The target is a MarR family transcriptional regulator from Alphaproteobacteria.

Target sequence: MTQPTDKQLATLGAAFNTFTRRYKLADALGPEKPLNELDKQALFYVAEHPECGPSDIARFLAVPHTTISSATDRLAKRGLLKRTRPEEDRRAVALDLSDEGRRRVEGFLAAYRELHLRMLQPLSTAERDAFVGMITKIVYDEG

Starting minibinder, 82 residues: GKEELKEKLKEAFDKAEKAFERLIKRLEKEGKEDSETYKKAKQKLKWLRESYQELQEEEFDEYNGMEFLDEFDDYYEVAKAL

This is the structural model for those sequences.
Amino acid sequence: MTQPTDKQLATLGAAFNTFTRRYKLADALGPEKPLNELDKQALFYVAEHPECGPSDIARFLAVPHTTISSATDRLAKRGLLKRTRPEEDRRAVALDLSDEGRRRVEGFLAAYRELHLRMLQPLSTAERDAFVGMITKIVYDEG
Amino acid sequence: GKEELKEKLKEAFDKAEKAFERLIKRLEKEGKEDSETYKKAKQKLKWLRESYQELQEEEFDEYNGMEFLDEFDDYYEVAKAL
């Protein structure tokens, strides 16, 4: 019934700022040339859906097809994606990770796992369950 | 619109580039060209410039532009952290 307090809102904002700084700067300070979030999410989608088309990615990320064309071009130029055109429909494009793309995805997943371990480390088992439940609730709309 | 976002992108790039140039110049003055910080600064500046060139050579849209803007802001913060 009551609104969140100003103190709660300010605390949440400060915490998110600190978390974002830790997360984003860790990646940007790393030894690999960084990928922006759009390119990273496109790469992850291809990892999960071998031989997908650009339209599949655009639909999943809810961005225009031309936006995804730019992202996949960048990823291909960096040697992270491979493109093929099926014989039956040469207007179609099938996307797959290169060996380097697979290595990069594995590196990102390992780094995320390490970050999540550090986030949850100071929490009790009950607090971890509650936190995961709460963040899941926040991320998915009530609809 | 598009022209406004283009201006913001140039502004963000220039800000980050200048921060790295200042850092590098300071480290050279201090004789720290062999330091890990100097090597990282040179590498990040190179990547920043490549990223801006990429932006200029590609079709520009709102979504890609916003991602590059965020990327340039991250570079600026890296320069400050180094």

All structures and binding outcomes here are computational predictions, and none has been measured.

The first design carries E67K, and its predicted affinity shows no real departure from the starting binder's. In the binder's third helix, E67 lies against the target's N36 and L38 and hydrogen-bonds to the backbone of E37. Lysine keeps the packing and loses the hydrogen bond, while the binder's E71 settles against N36. A negative charge seems unnecessary here. The starting sequence remains the working design.

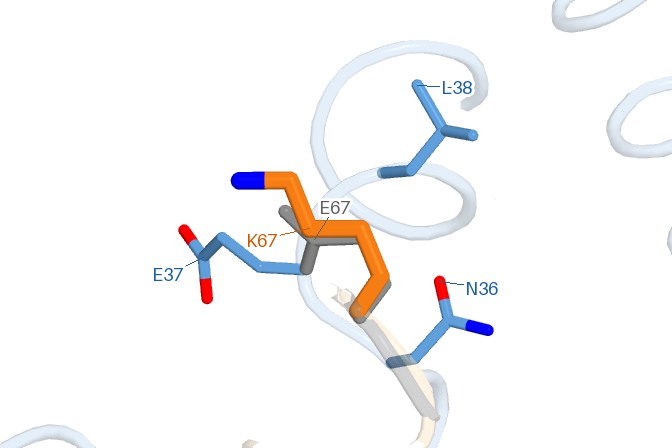
E67K beside target residues N36, E37 and L38, with the old side chain in gray, the new one in orange and the target's residues in blue. The close-ups each come from a single predicted structure, whose polar contacts are dashed; a bond that most other predictions lack is treated as absent in the text.

The computed binding call for K40L is no change. K40, in the binder's second helix, has no stable contact with the target, and leucine only grazes the target's L29. It probably buries too little surface to matter, and the lysine stays.

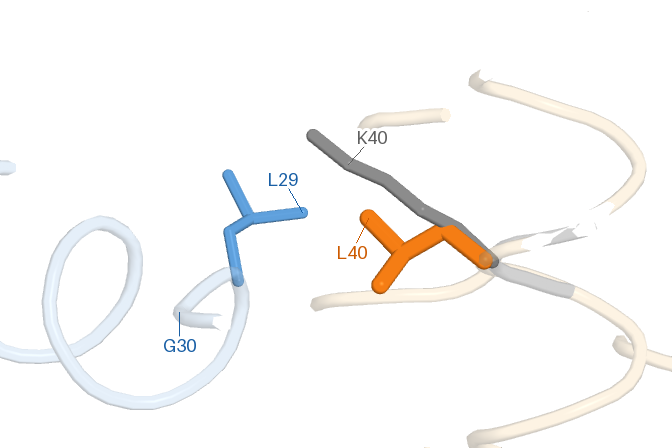
K40L with target residues L29 and G30.

Next is E59R, and this binder is predicted to bind about as strongly as the working design. The loop glutamate just brushes the target's S70, and arginine finds no lasting partner, though the binder's E71 again meets the target's N36. A position this peripheral apparently accepts either charge. The mutation is not kept.

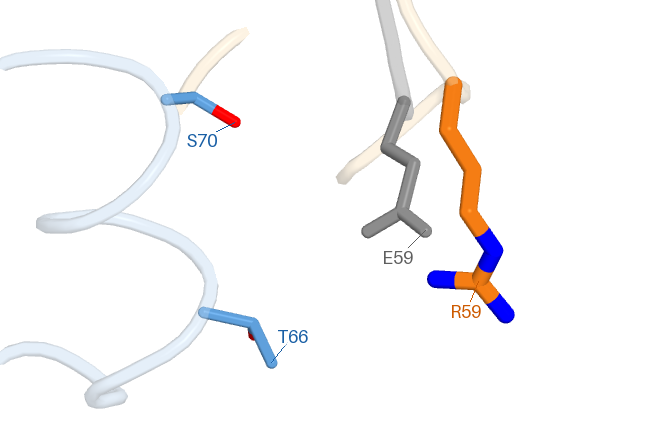
E59R with target residues T66 and S70.

With K44E introduced, the modelled affinity holds steady. K44, in the second helix, lies across the target's L29 and hydrogen-bonds to the backbone of A28 and G30. Glutamate cannot donate those bonds and only skims A28, and the binder's E67 also loses its bond to the target's E37. However, the binder's K40 now reaches L29 and the backbone of G30, so a lysine one turn away may be compensating. K44 stays.

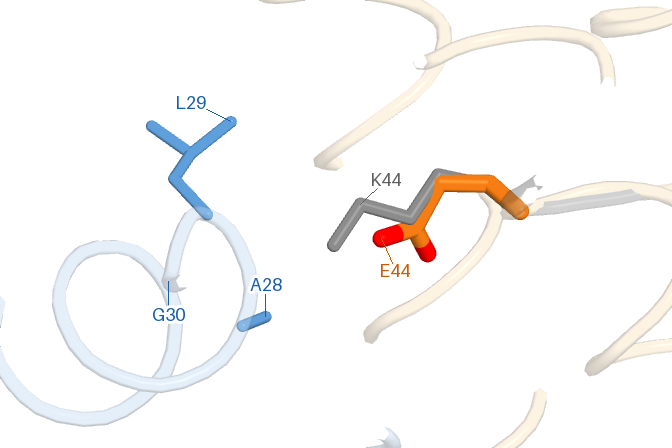
K44E with target residues A28, L29 and G30.

The E54D mutant is expected to bind much as the working design does. E54, also in the second helix, rests against the target's R74 and forms a salt bridge with R78. The shorter aspartate gives these up and pairs with the target's K77. This basic patch seems to offer a partner to an acid of either length, and the working design is unchanged.

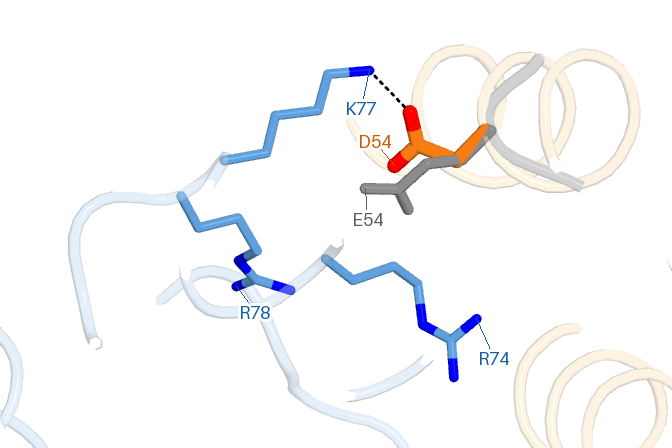
E54D with target residues R74, K77 and R78.

For predicted binding, N64V is neutral. N64, in the third helix, hydrogen-bonds to the target's R74. Valine cannot, and sits loosely among the target's L38, T67, S70 and R74, while the binder's E58 gains a hydrogen bond to S70. That new bond may offset the lost one. The asparagine is retained.

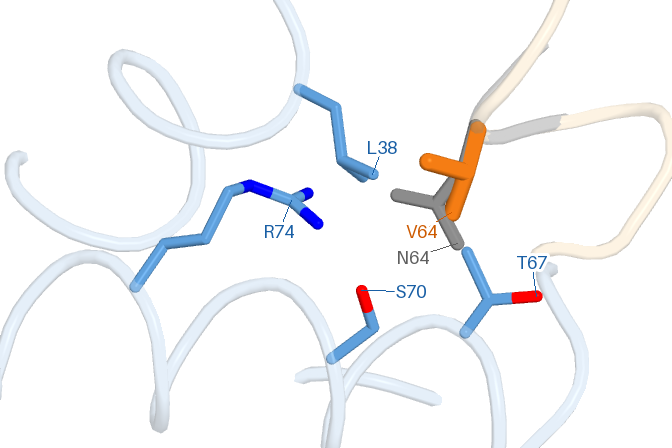
N64V with target residues L38, T67, S70 and R74.

The predicted affinity of E71M is an improvement over the working design. E71, in the third helix, makes only glancing contact with the target's N36, whereas methionine lies against both P34 and N36. The binder's W47 also reaches the target's P31, although E67 loses its bond to the backbone of the target's E37. A flexible nonpolar chain probably suits the proline ring better than a carboxylate, which is costly to take out of water. E71M enters the working design.

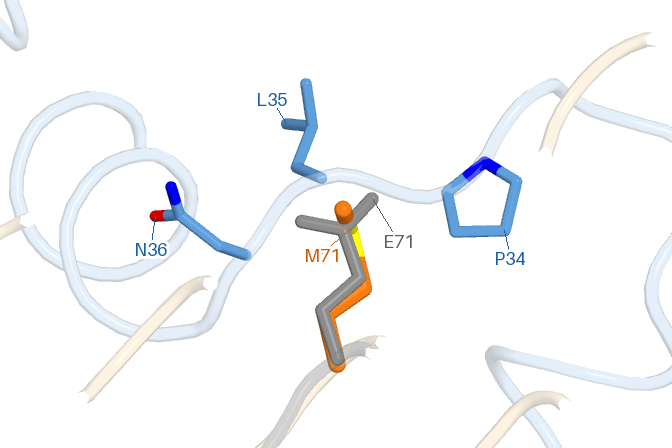
E71M with target residues P34, L35 and N36.

For L9I and S51D together, the computed binding call is a gain. Position 9, in the binder's first helix, has no stable target contact with either side chain. In the second helix, S51 hardly reaches the target's K33, but aspartate forms salt bridges with both K33 and R78. An acid between these basic side chains is the likelier explanation, although neither mutation is tested alone. Both are carried forward.

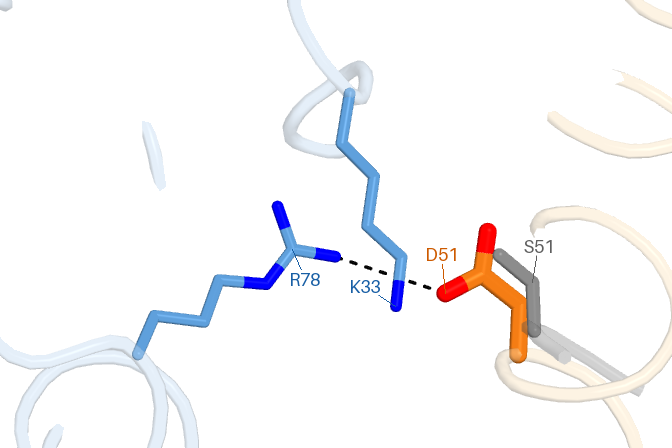
S51D with target residues K33 and R78.

The next design combines K44Q and E67Q, and it is predicted to bind about as strongly as the working design. Q44 keeps the hydrogen bond to the backbone of the target's A28 but lets go of G30 and L29. Q67 still lies against the target's N36 and L38 and adds a bond to the L38 backbone. These changes could cancel, or each could be unimportant. Neither is kept.

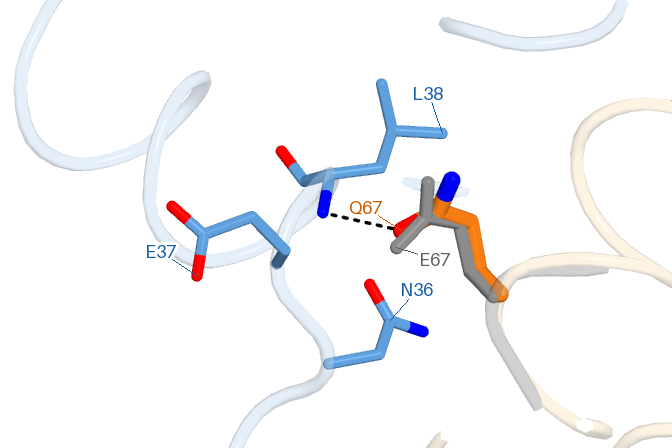
E67Q with target residues N36, E37 and L38.

With K44Q introduced alone, the modelled affinity again holds steady. Glutamine retains only the bond to the target's A28, while the binder's K40 bonds to the target backbone at L29 and G30, and the binder's E67 does so at L38. As with K44E, K40 appears to cover for the missing lysine. The result also suggests that E67Q does little in the preceding pair. The working design keeps K44.

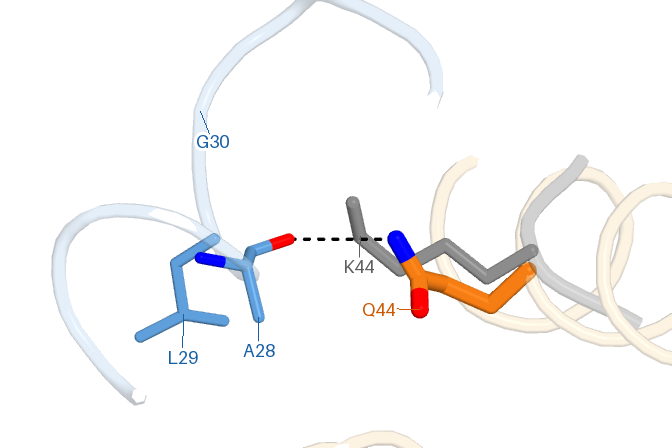
K44Q with target residues A28, L29 and G30.

The D61P mutant is expected to bind far less tightly than the working design. D61, in the loop between the binder's second and third helices, sits against the target's T67 and hydrogen-bonds to it. Proline makes no lasting contact, and the loss spreads: the binder's N64 gives up its bonds to the target's R74 and T67 backbone, and E67 parts from the target's L38. Proline both removes the hydrogen-bond acceptor and restricts the backbone, and either could be responsible. The mutation is dropped.

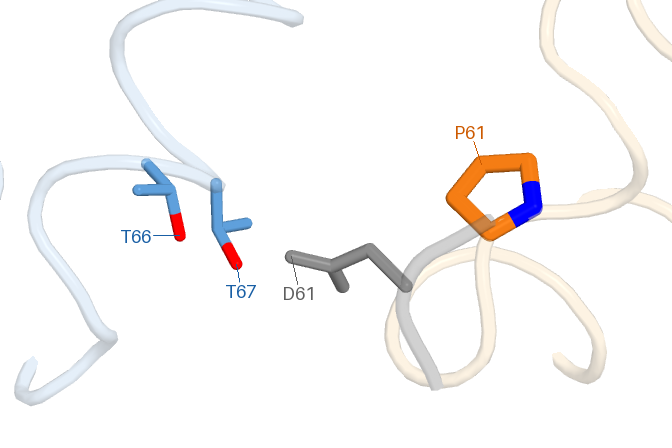
D61P with target residues T66 and T67.

For predicted binding, the pair N64F and M71R is strongly detrimental. Phenylalanine leans on the target's R74 but cannot make the asparagine's hydrogen bonds to R74 and the T67 backbone. R71 trades contact with the target's N36 for contact with P34 and a bond to the L35 backbone. The binder's E67 regains its bond to the target's E37, but D61 fits less closely against T67, and Y63 comes away from the target's V63 and P64. A bulky ring may be displacing its neighbours, though the effects of the two mutations cannot be separated. Both are discarded.

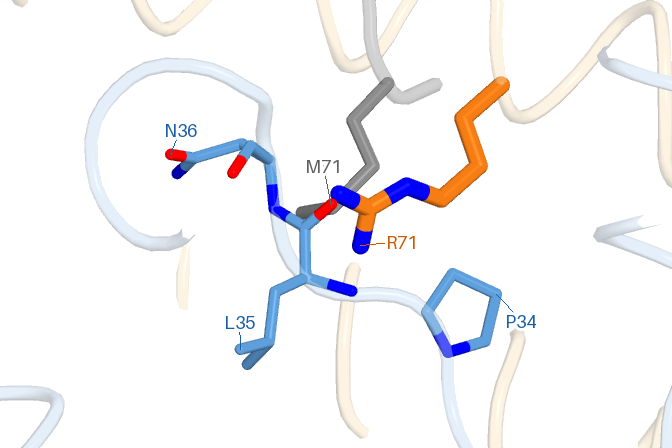
M71R with target residues P34, L35 and N36.

The predicted affinity of D61S shows a steep decline from the working design. Serine scarcely reaches the target's T67, so the aspartate's hydrogen bond and close fit are gone, as is the bond from the binder's N64 to the T67 backbone. Serine has none of proline's rigidity, so the common cause in the two substitutions is probably the loss of the aspartate's hold on T67. D61 stays.

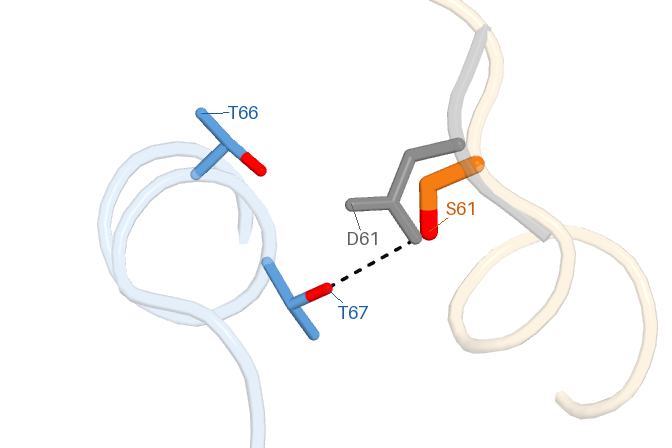
D61S with target residues T66 and T67.

The computed binding call for N64Y is a large loss. Tyrosine gives up the bond to the target's T67 backbone but looks well connected, lying against R74 and hydrogen-bonding to it and to the target's D39. The cost appears nearby, where the binder's E58 and F68 lose their packing with R74 and its Y63 leaves T67. Since the small valine is tolerated in the starting binder, the trouble is probably bulk, with the ring making its own contacts at its neighbours' expense. The working design keeps N64.

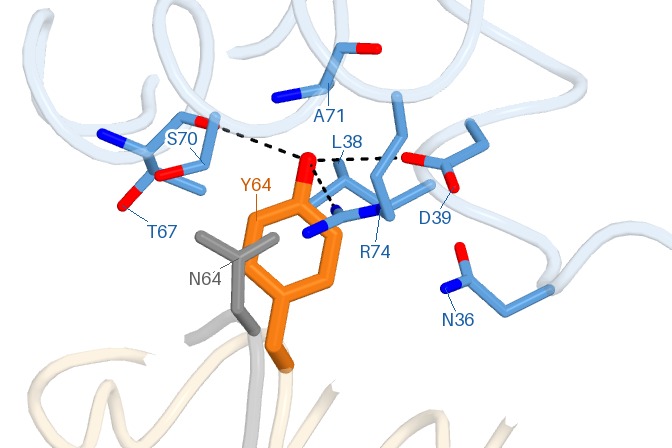
N64Y with target residues N36, L38, D39, T67, S70, A71 and R74.

Then comes E67A, and this binder is predicted to bind more strongly than the working design. Alanine keeps the contact with the target's N36 and loses the one with L38, while the binder's M71 recovers a contact with the target's P34 that is absent from the working design's model. A small side chain may let the methionine settle, or may avoid repulsion from the target's E37. Neither lysine nor glutamine brings a gain in the earlier designs, so removing the charge is unlikely to be the whole story, and the contacts explain the result only in part. E67A is carried forward.

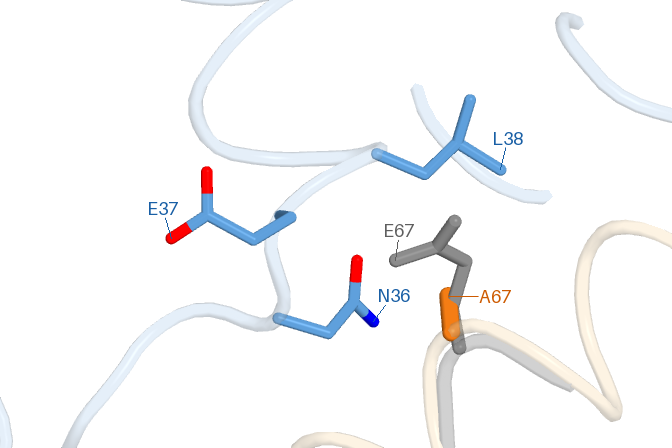
E67A with target residues N36, E37 and L38.

With W47P and Y63V introduced, the modelled affinity falls. The binder's W47 spreads over the target's E32, K33 and P34, whereas proline reaches only K33 and may also distort the second helix. The binder's Y63 covers the target's V63, P64 and T67, and the valine replacing it keeps only T67. A new contact between the binder's M71 and the target's L35 evidently does not make up the difference. Each mutation removes a broad aromatic surface, and either or both could account for the fall. Neither is kept.

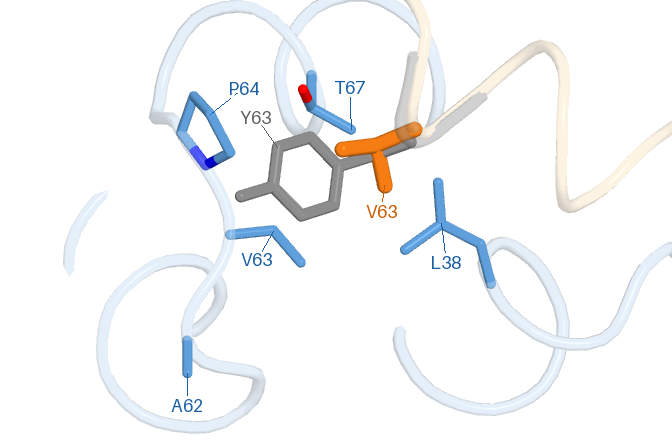
The binder's Y63V with target residues L38, A62, V63, P64 and T67.

The best design overall carries L9I, S51D, E67A and E71M. It is predicted to bind far better than the starting binder, and its interface is modelled with confidence.

Final sequence: GKEELKEKIKEAFDKAEKAFERLIKRLEKEGKEDSETYKKAKQKLKWLREDYQELQEEEFDEYNGMAFLDMFDDYYEVAKAL

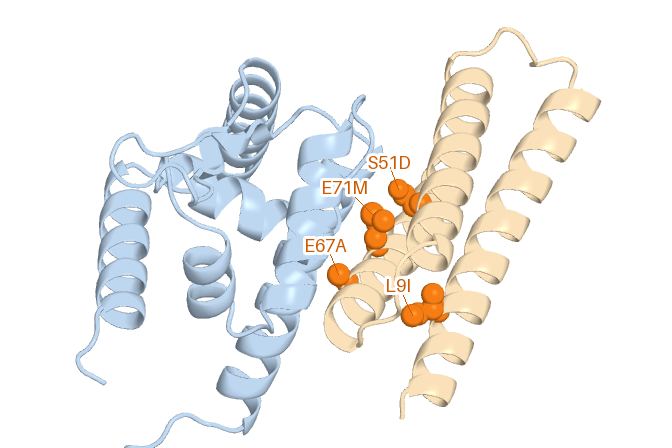
The whole final complex, with the target in pale blue, the binder in pale orange and the side chains that differ from the start as orange spheres.

Against this target, the predictions favor a binder that meets the basic side chains with acids. The binder's E50 and D51 pair with the target's K33, D51 also with R78, E58 with R74, D70 and D74 with K24, and E77 with R21. Most of these acids are never varied, and the gain with D51 comes together with L9I. The clearest requirement is the binder's D61 against the target's T67, where neither serine nor proline will do.

Between the charges, the predictions favor nonpolar cover. The binder's W47, M71 and Y75 gather around the target's P34, its Y63 lies over the target's V63, P64 and T67, its F68 meets R74, and its V78 and L82 cover L29. Methionine is preferred to glutamate at binder position 71, as is alanine at 67, and position 64 suits something compact, such as asparagine or valine. Binder positions 40, 44, 54 and 59 tolerate the substitutions tried without benefiting from them. The changes the predictions warn against are replacing D61, putting an aromatic ring at 64, and exchanging W47 and Y63 together for proline and valine.